Client: What is the target, and how does the starting design sit on it?

Consultant: The target is a glycoside hydrolase family 19 catalytic domain-containing protein from Chlorobiaceae, possibly just one domain of it. The structures and binding verdicts here are all predictions, untested by experiment.

Client: These are the sequences.

Target: MDINKYRFFVIVQKNIAEKTLDQKQKDGFKYLLAKIEGLDLDKRWAAYIIATVWHDTLCAMQPISEKGSLRHFNNYENCNGNIFLGDGFLYRGRGYVPLVWKDNYQKFGRLLGIDLLGDPEVVLNPEIAWKILIAGMTGGLFTGDNLLKYFNDVNTDWIEARKIINNSDDGEQIAEHAIKFYEAL

Starting design: MDRVSELAYLVFKKVRKTGRPKLSLDELLALIYEVFEETGETDPDIQRELIRQAEDFIEAYLAQ

Modelled complex:
């Protein structure tokens, strides 16, 4: 895939952001576009990856860390491997999609050969955040569902593709953005 | 990360290293004071806010 970045940013700023992107947002898009070009992905896959990052990073297009008081992260205690006091805070959402839960930090740490349990902040490194994102979305490592299930020779399913990430109500909103990103690519 | 979150991160890494999944408030405060000493954090507003958040966290945790 060969992407006209000038045209891409004109369209994105007009039709998706509806304002001028800041430099960090532009840098984030450039980074992800370069990674996607290097893999020669299906255009629908590229668009859905970009739309997922746009939505899940709250438009930052950079790896983010979930914000909140310690009390807020009490809601994550005793779930999904978070059995030590404070694990909800330690293994809070980080990265592009964000990666949440001690079990997931362990799973992706084993996959990548990196001690993510001992140093969860490493997920904020863009190369690590990218490896988690692409493994989760192409390999089905987030939910069991992958991009091939929803975008192949038979199907183009912008709405149900949210099941690659989770079962939230955001599927229609992300699909609208993904179609616009598809047109910009 | 703000300074309180940086210190909290260090505190809960210490909790993980204890090998004990549950701590009392007094045990958590002891780890908090270790972190203050190790990092050289002396600002009373920062110290009080971390302690306040830890107290609030433990109260909510025990209510579960």
């Amino acid at each position: 895939m060969d992407i006209n970045k000038y045209r891409f940013f004109v369209i994105v700023q007009k039709n998706i952001a509806e304002k001028t992107l800041d430099q960090k947002q532009k840098d984030g898009f450039k980074y992800l576009l370069a990674k996607i070009e290097g893999l020669d992905l299906d255009k629908r896959w590229a668009a859905y990856i970009i739309a997922t990052v746009w939505h899940d990073t709250l438009c930052a297009m950079q790896p983010i860390s979930e914000k909140g008081s310690l009390r807020h992260f009490n809601n994550y205690e005793n779930c999904n491997g978070n059995i030590f006091l404070g694990d909800g805070f330690l293994y809070r959402g980080r990265g592009y999609v964000p990666l949440v839960w001690k079990d997931n930090y362990q799973k992706f740490g084993r996959l990548l050969g990196i001690d993510l349990l001992g140093d969860p902040e490493v997920v904020l490194n863009p190369e690590i955040a990218w490896k988690i994102l692409i493994a989760g979305m192409t390999g089905g490592l987030f939910t069991g569902d992958n991009l091939l299930k929803y975008f192949n020779d038979v199907n183009t399913d912008w709405i149900e593709a949210r099941k690659i990430i989770n079962n939230s109500d955001d599927g229609e909103q992300i699909a609208e953005h993904a179609i616009k990103f598809y047109e910009a690519l | 990360m703000d300074r309180v979150s940086e210190l909290a991160y260090l505190v809960f890494k210490k909790v993980r290293k204890t090998g004990r999944p549950k701590l009392s408030l007094d045990e958590l405060l002891a780890l908090i004071y270790e972190v203050f000493e190790e990092t050289g954090e002396t600002d009373p507003d920062i110290q009080r806010e971390l302690i306040r958040q830890a107290e609030d966290f433990i109260e909510a945790y025990l209510a579960q």

Consultant: The 64-residue minibinder uses helices 1 and 3 to cover the target's L70, L85, F89 and L90, with polar contacts around them. Any residue numbered above 64 belongs to the target, and the others we discuss are the binder's.

Client: What does R to K at position 20 do?

Consultant: This loop arginine only grazes the target's F84. The change is predicted to be tolerated, with lysine equally remote, and the starting design remains the current lead.

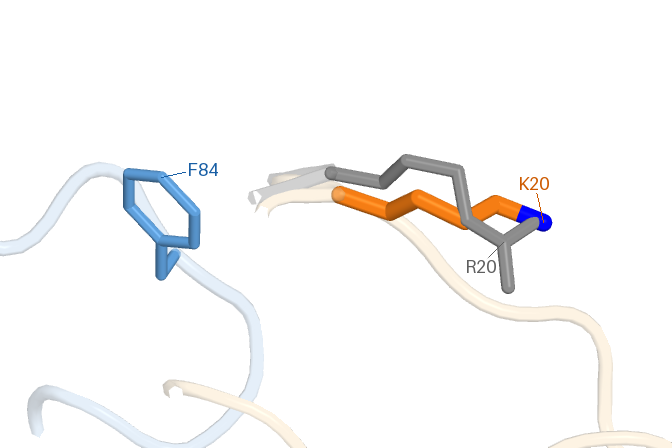
R to K at position 20 beside F84, with the old side chain gray, the new one orange and target residues blue. Dashes in these pictures mark polar contacts in a single prediction; only those that persist from model to model count as bonds in the text.

Client: And Y to F at position 9?

Consultant: Y9, on helix 1, lies against L90, P120 and E121 and hydrogen-bonds to D119. The prediction is essentially unchanged, so Y9 stays. Phenylalanine keeps the packing without the bond, suggesting the hydroxyl adds little.

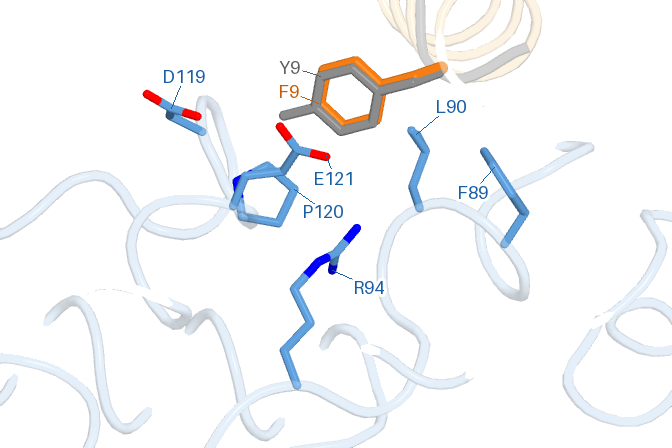
Y to F at position 9, with target L90, D119, P120 and E121.

Client: What about P to W at position 21 with A to S at position 60?

Consultant: Loop residue P21 rests on F84 and bonds backbone to backbone with L85, while A60 on helix 3 meets R71. The pair is a predicted loss and is dropped. Tryptophan adds I83 and serine bonds to N74, but the binder's K13 and R16 lose hydrogen bonds and F12 trades L85 for F89. Either change might be unsettling helix 1.

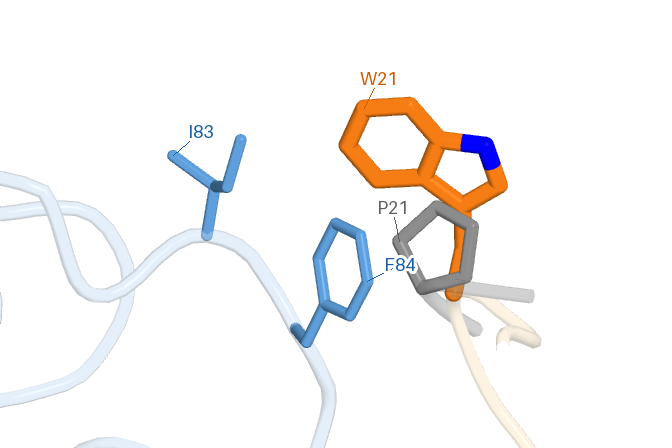
P to W at position 21, with target I83 and F84.

Client: F to Y at position 12, plus Q to K at position 64?

Consultant: F12, on helix 1, nestles among L70, L85, G86 and L90; the terminal Q64 bonds to N74's backbone. This variant is predicted to be severely damaging and is discarded. It has no reliable docked arrangement. Burying a hydroxyl among leucines could be costly, though the changes aren't separated.

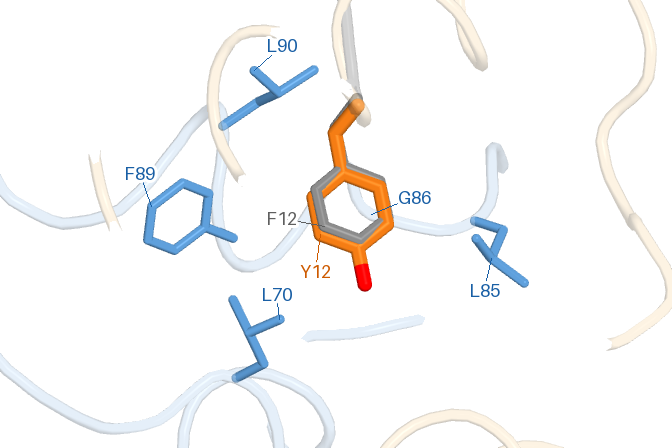
F to Y at position 12, with target L70, L85, G86, F89 and L90.

Client: How does F to S at position 57 fare?

Consultant: F57 reaches from helix 3 across L70, N74, E77 and L85. Replacing it is predicted to be damaging, so it stays. Serine keeps L70 and bonds to N74, but that apparently cannot replace the ring's broad coverage.

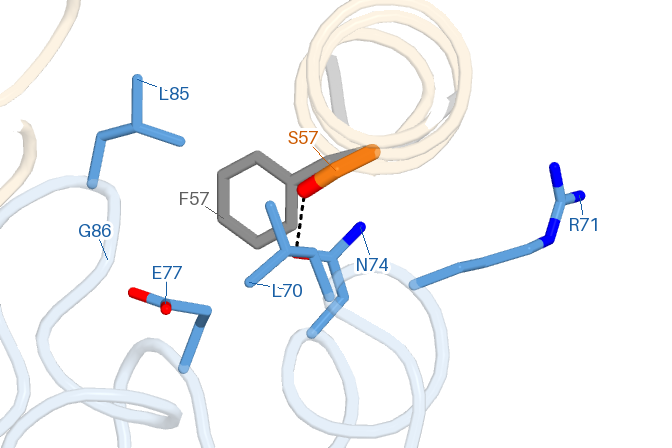
F to S at position 57, with target L70, N74, E77 and L85.

Client: And I to M at position 58?

Consultant: I58, also on helix 3, leans on L85. This is a predicted gain and becomes the current lead. Methionine touches the same leucine, so the contacts don't explain it; a flexible, unbranched chain may fit more comfortably.

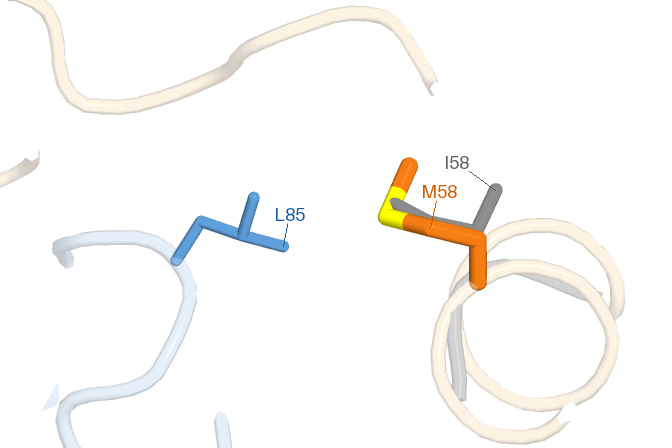
I to M at position 58, with target L85.

Client: What happens with R to V at position 16?

Consultant: R16, on helix 1, contacts L90 and bonds to Y91 and L117's backbone, but sits near the target's similarly positive K102. The change is predicted to be tolerated, and isn't kept. Valine merely brushes F84, D87 and L90, so relief from repulsion may offset the lost bonds.

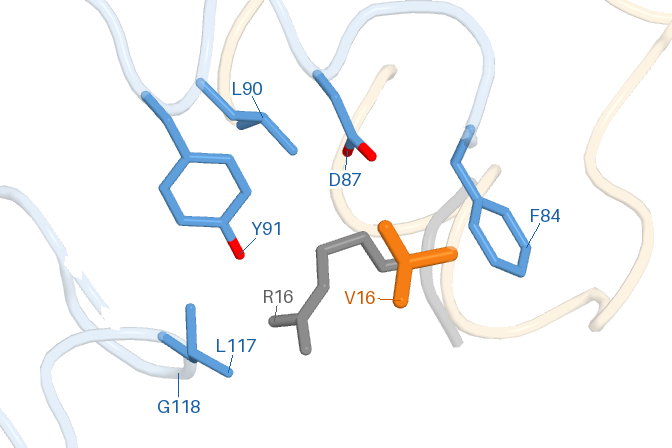
R to V at position 16, with target F84, D87, L90, Y91 and L117.

Client: S to D at position 5?

Consultant: S5, early in helix 1, hardly reaches F89. The predicted effect is neutral, and serine stays. Aspartate does contact the ring, but a carboxylate is probably an unrewarding partner for it.

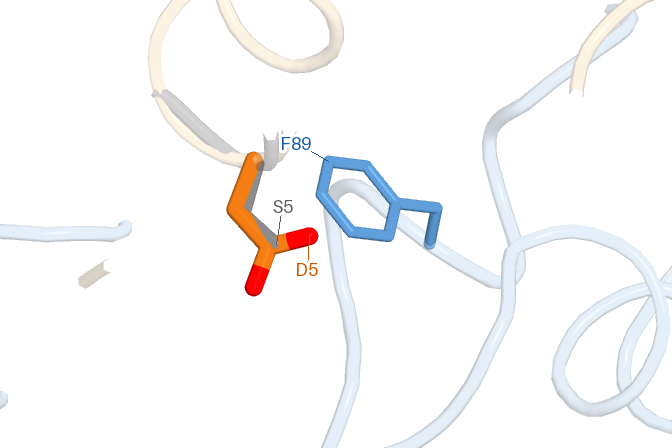
S to D at position 5, with target F89.

Client: How about L to M at position 28 with A to L at position 60?

Consultant: L28, on helix 2, touches L85, and A60 lies against R71 and N74. Together the changes give a predicted loss and are set aside. Both positions keep their partners, yet F12 loses L85 and R16 its packing on Y91. Added bulk may shift the binder, though neither change is isolated.

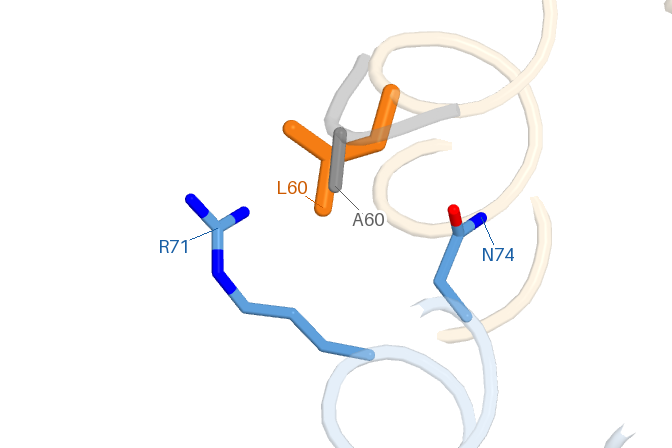
A to L at position 60, with target R71 and N74.

Client: And Q to Y at position 64?

Consultant: In the current lead, Q64 just skims N74 and N78. The change is predicted to be damaging, so glutamine remains. Tyrosine finds no lasting partner, while R16 picks up F84; these contacts leave the loss largely unexplained.

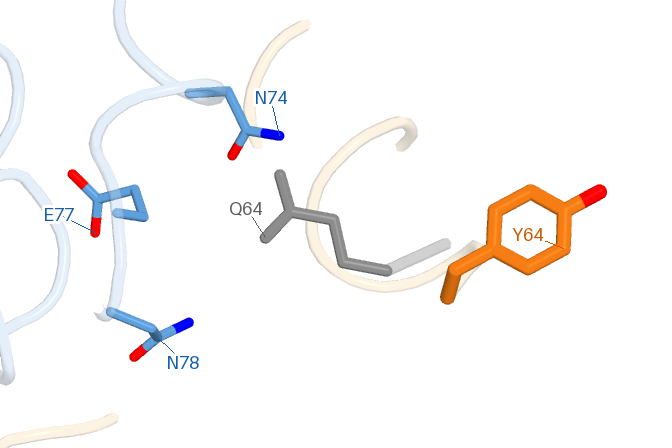
Q to Y at position 64, with target N74, E77 and N78.

Client: F to Y at position 57, together with Y to L at position 61?

Consultant: F57 covers L70, N74, E77 and L85, and Y61, a turn further along, meets E77 and L85. The predicted loss is large, and neither change is kept. The new tyrosine retains the packing and bonds to E77 and G86's backbone, while leucine touches N74 and E77 but misses L85. Burying the hydroxyl may cost more than its bonds repay, but leucine could also be responsible.

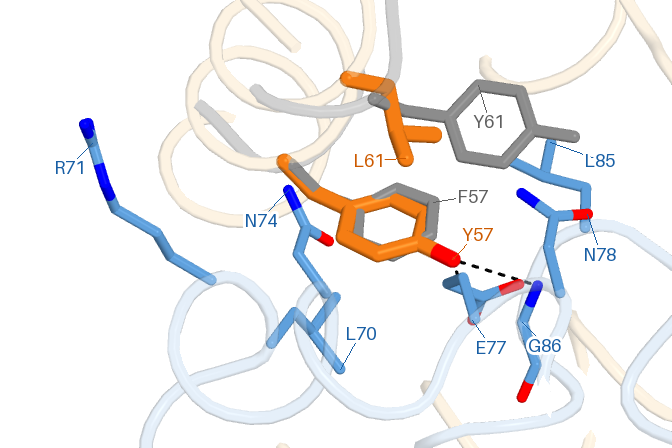
F to Y at position 57 and Y to L at position 61, with target L70, N74, E77, L85 and G86.

Client: What about R to Q at position 16?

Consultant: Arginine bonds to Y91 and L117's backbone, close to K102. Glutamine is predicted to be advantageous and joins the current lead. It bonds to D87 and Y91 and touches L90, while the binder's K13 gains L90 and L117's backbone. Since valine only breaks even, the benefit probably comes from shedding the charge while still hydrogen-bonding.

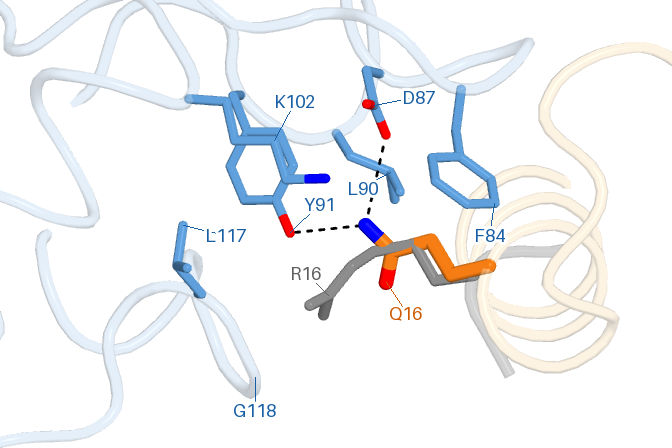
R to Q at position 16, with target D87, L90, Y91, K102 and L117.

Client: Y to A at position 9, with Y to T at position 61?

Consultant: Y9 now rests on L90 and P120, and Y61 on N74, E77 and L85. The pair brings a predicted gain and becomes the current lead. Alanine scarcely meets F89 and L90, while threonine and Q64 both bond to N74. Smaller side chains may let the helices settle better, but the credit can't be divided.

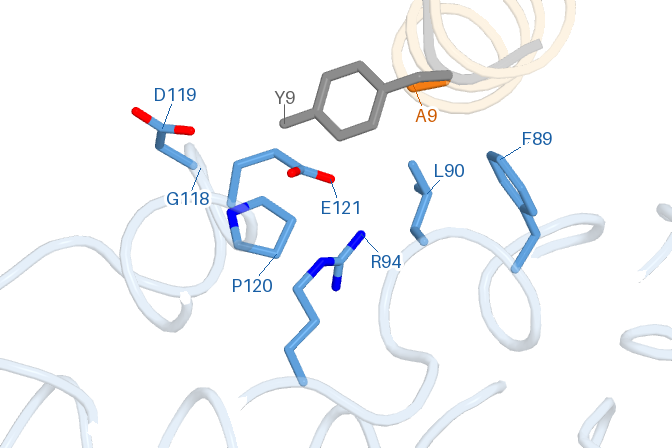
Y to A at position 9, with target F89, L90 and P120.

Client: And A to G at position 9 with T to A at position 61?

Consultant: A9 lightly touches F89 and L90, and T61 bonds to N74. This variant is predicted to be damaging and isn't adopted. Glycine keeps the faint contacts, but position 61 loses its bond, and the binder's E59 its salt bridge with R71. Those losses, or glycine loosening the helix, could account for it.

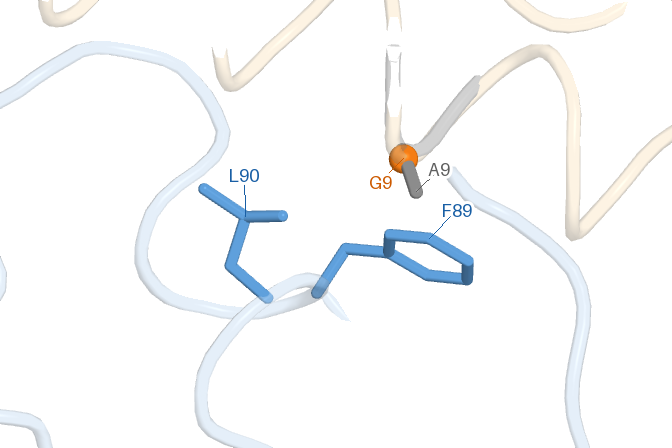
A to G at position 9, with target F89 and L90.

Client: What does A to L at position 54 do?

Consultant: A54, on helix 3, is only marginally in contact with L70. The result is a predicted loss, so alanine stays. Leucine engages L70 no better. F57 gains F73 and G86, but A8 loses F89 and F12 loses L70, suggesting that the bulk displaces helix 1.

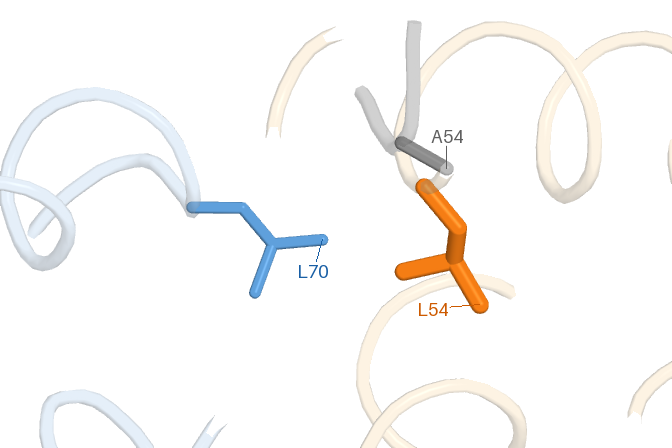
A to L at position 54, with target L70.

Client: And Q to R at position 64?

Consultant: Q64 bonds to N74. Arginine is predicted to be tolerated, leaving the current lead in place. It packs against N74 and adds a bond to its backbone, which seemingly counts for little at the chain's end.

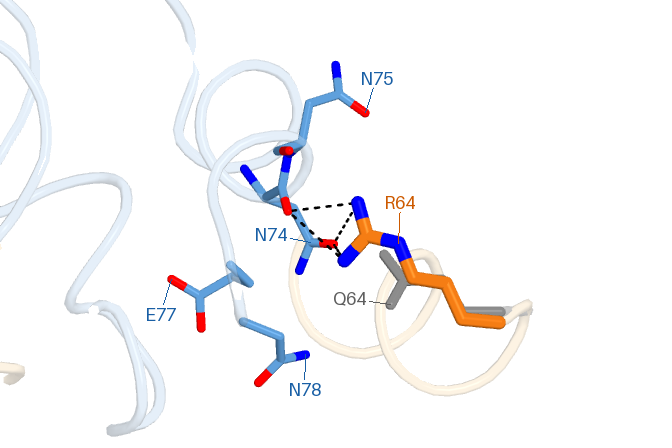
Q to R at position 64, with target N74, N75, E77 and N78.

Client: Which design is best overall?

Consultant: The one carrying A9, Q16, M58 and T61. It is a large predicted gain over the start, with a confidently modelled interface.

Final design: MDRVSELAALVFKKVQKTGRPKLSLDELLALIYEVFEETGETDPDIQRELIRQAEDFMEATLAQ

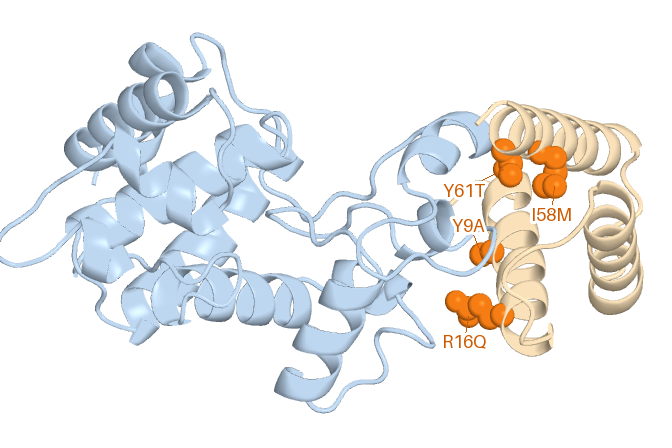
The whole final complex, with the target pale blue, the binder pale orange and side chains differing from the start as orange spheres.

Client: So what does this target want from a binder?

Consultant: The predictions favor hydrophobic cover for its L70, L85, F89 and L90: phenylalanine at binder positions 12 and 57 and methionine at 58, supported by A8, V15, P21 and L28. Around that, they favor neutral glutamine at 16 for D87 and Y91, acidic D56 and E59 for R71, and alanine at 9 paired with threonine at 61, which bonds to N74. Positions 5 and 20 appear forgiving.

They disfavor serine at 57, leucine at 54 and tyrosine at 64. Tyrosine at 12 or 57, larger residues at 21 or 60, and glycine at 9 with alanine at 61 also look risky, though that evidence comes only from paired changes.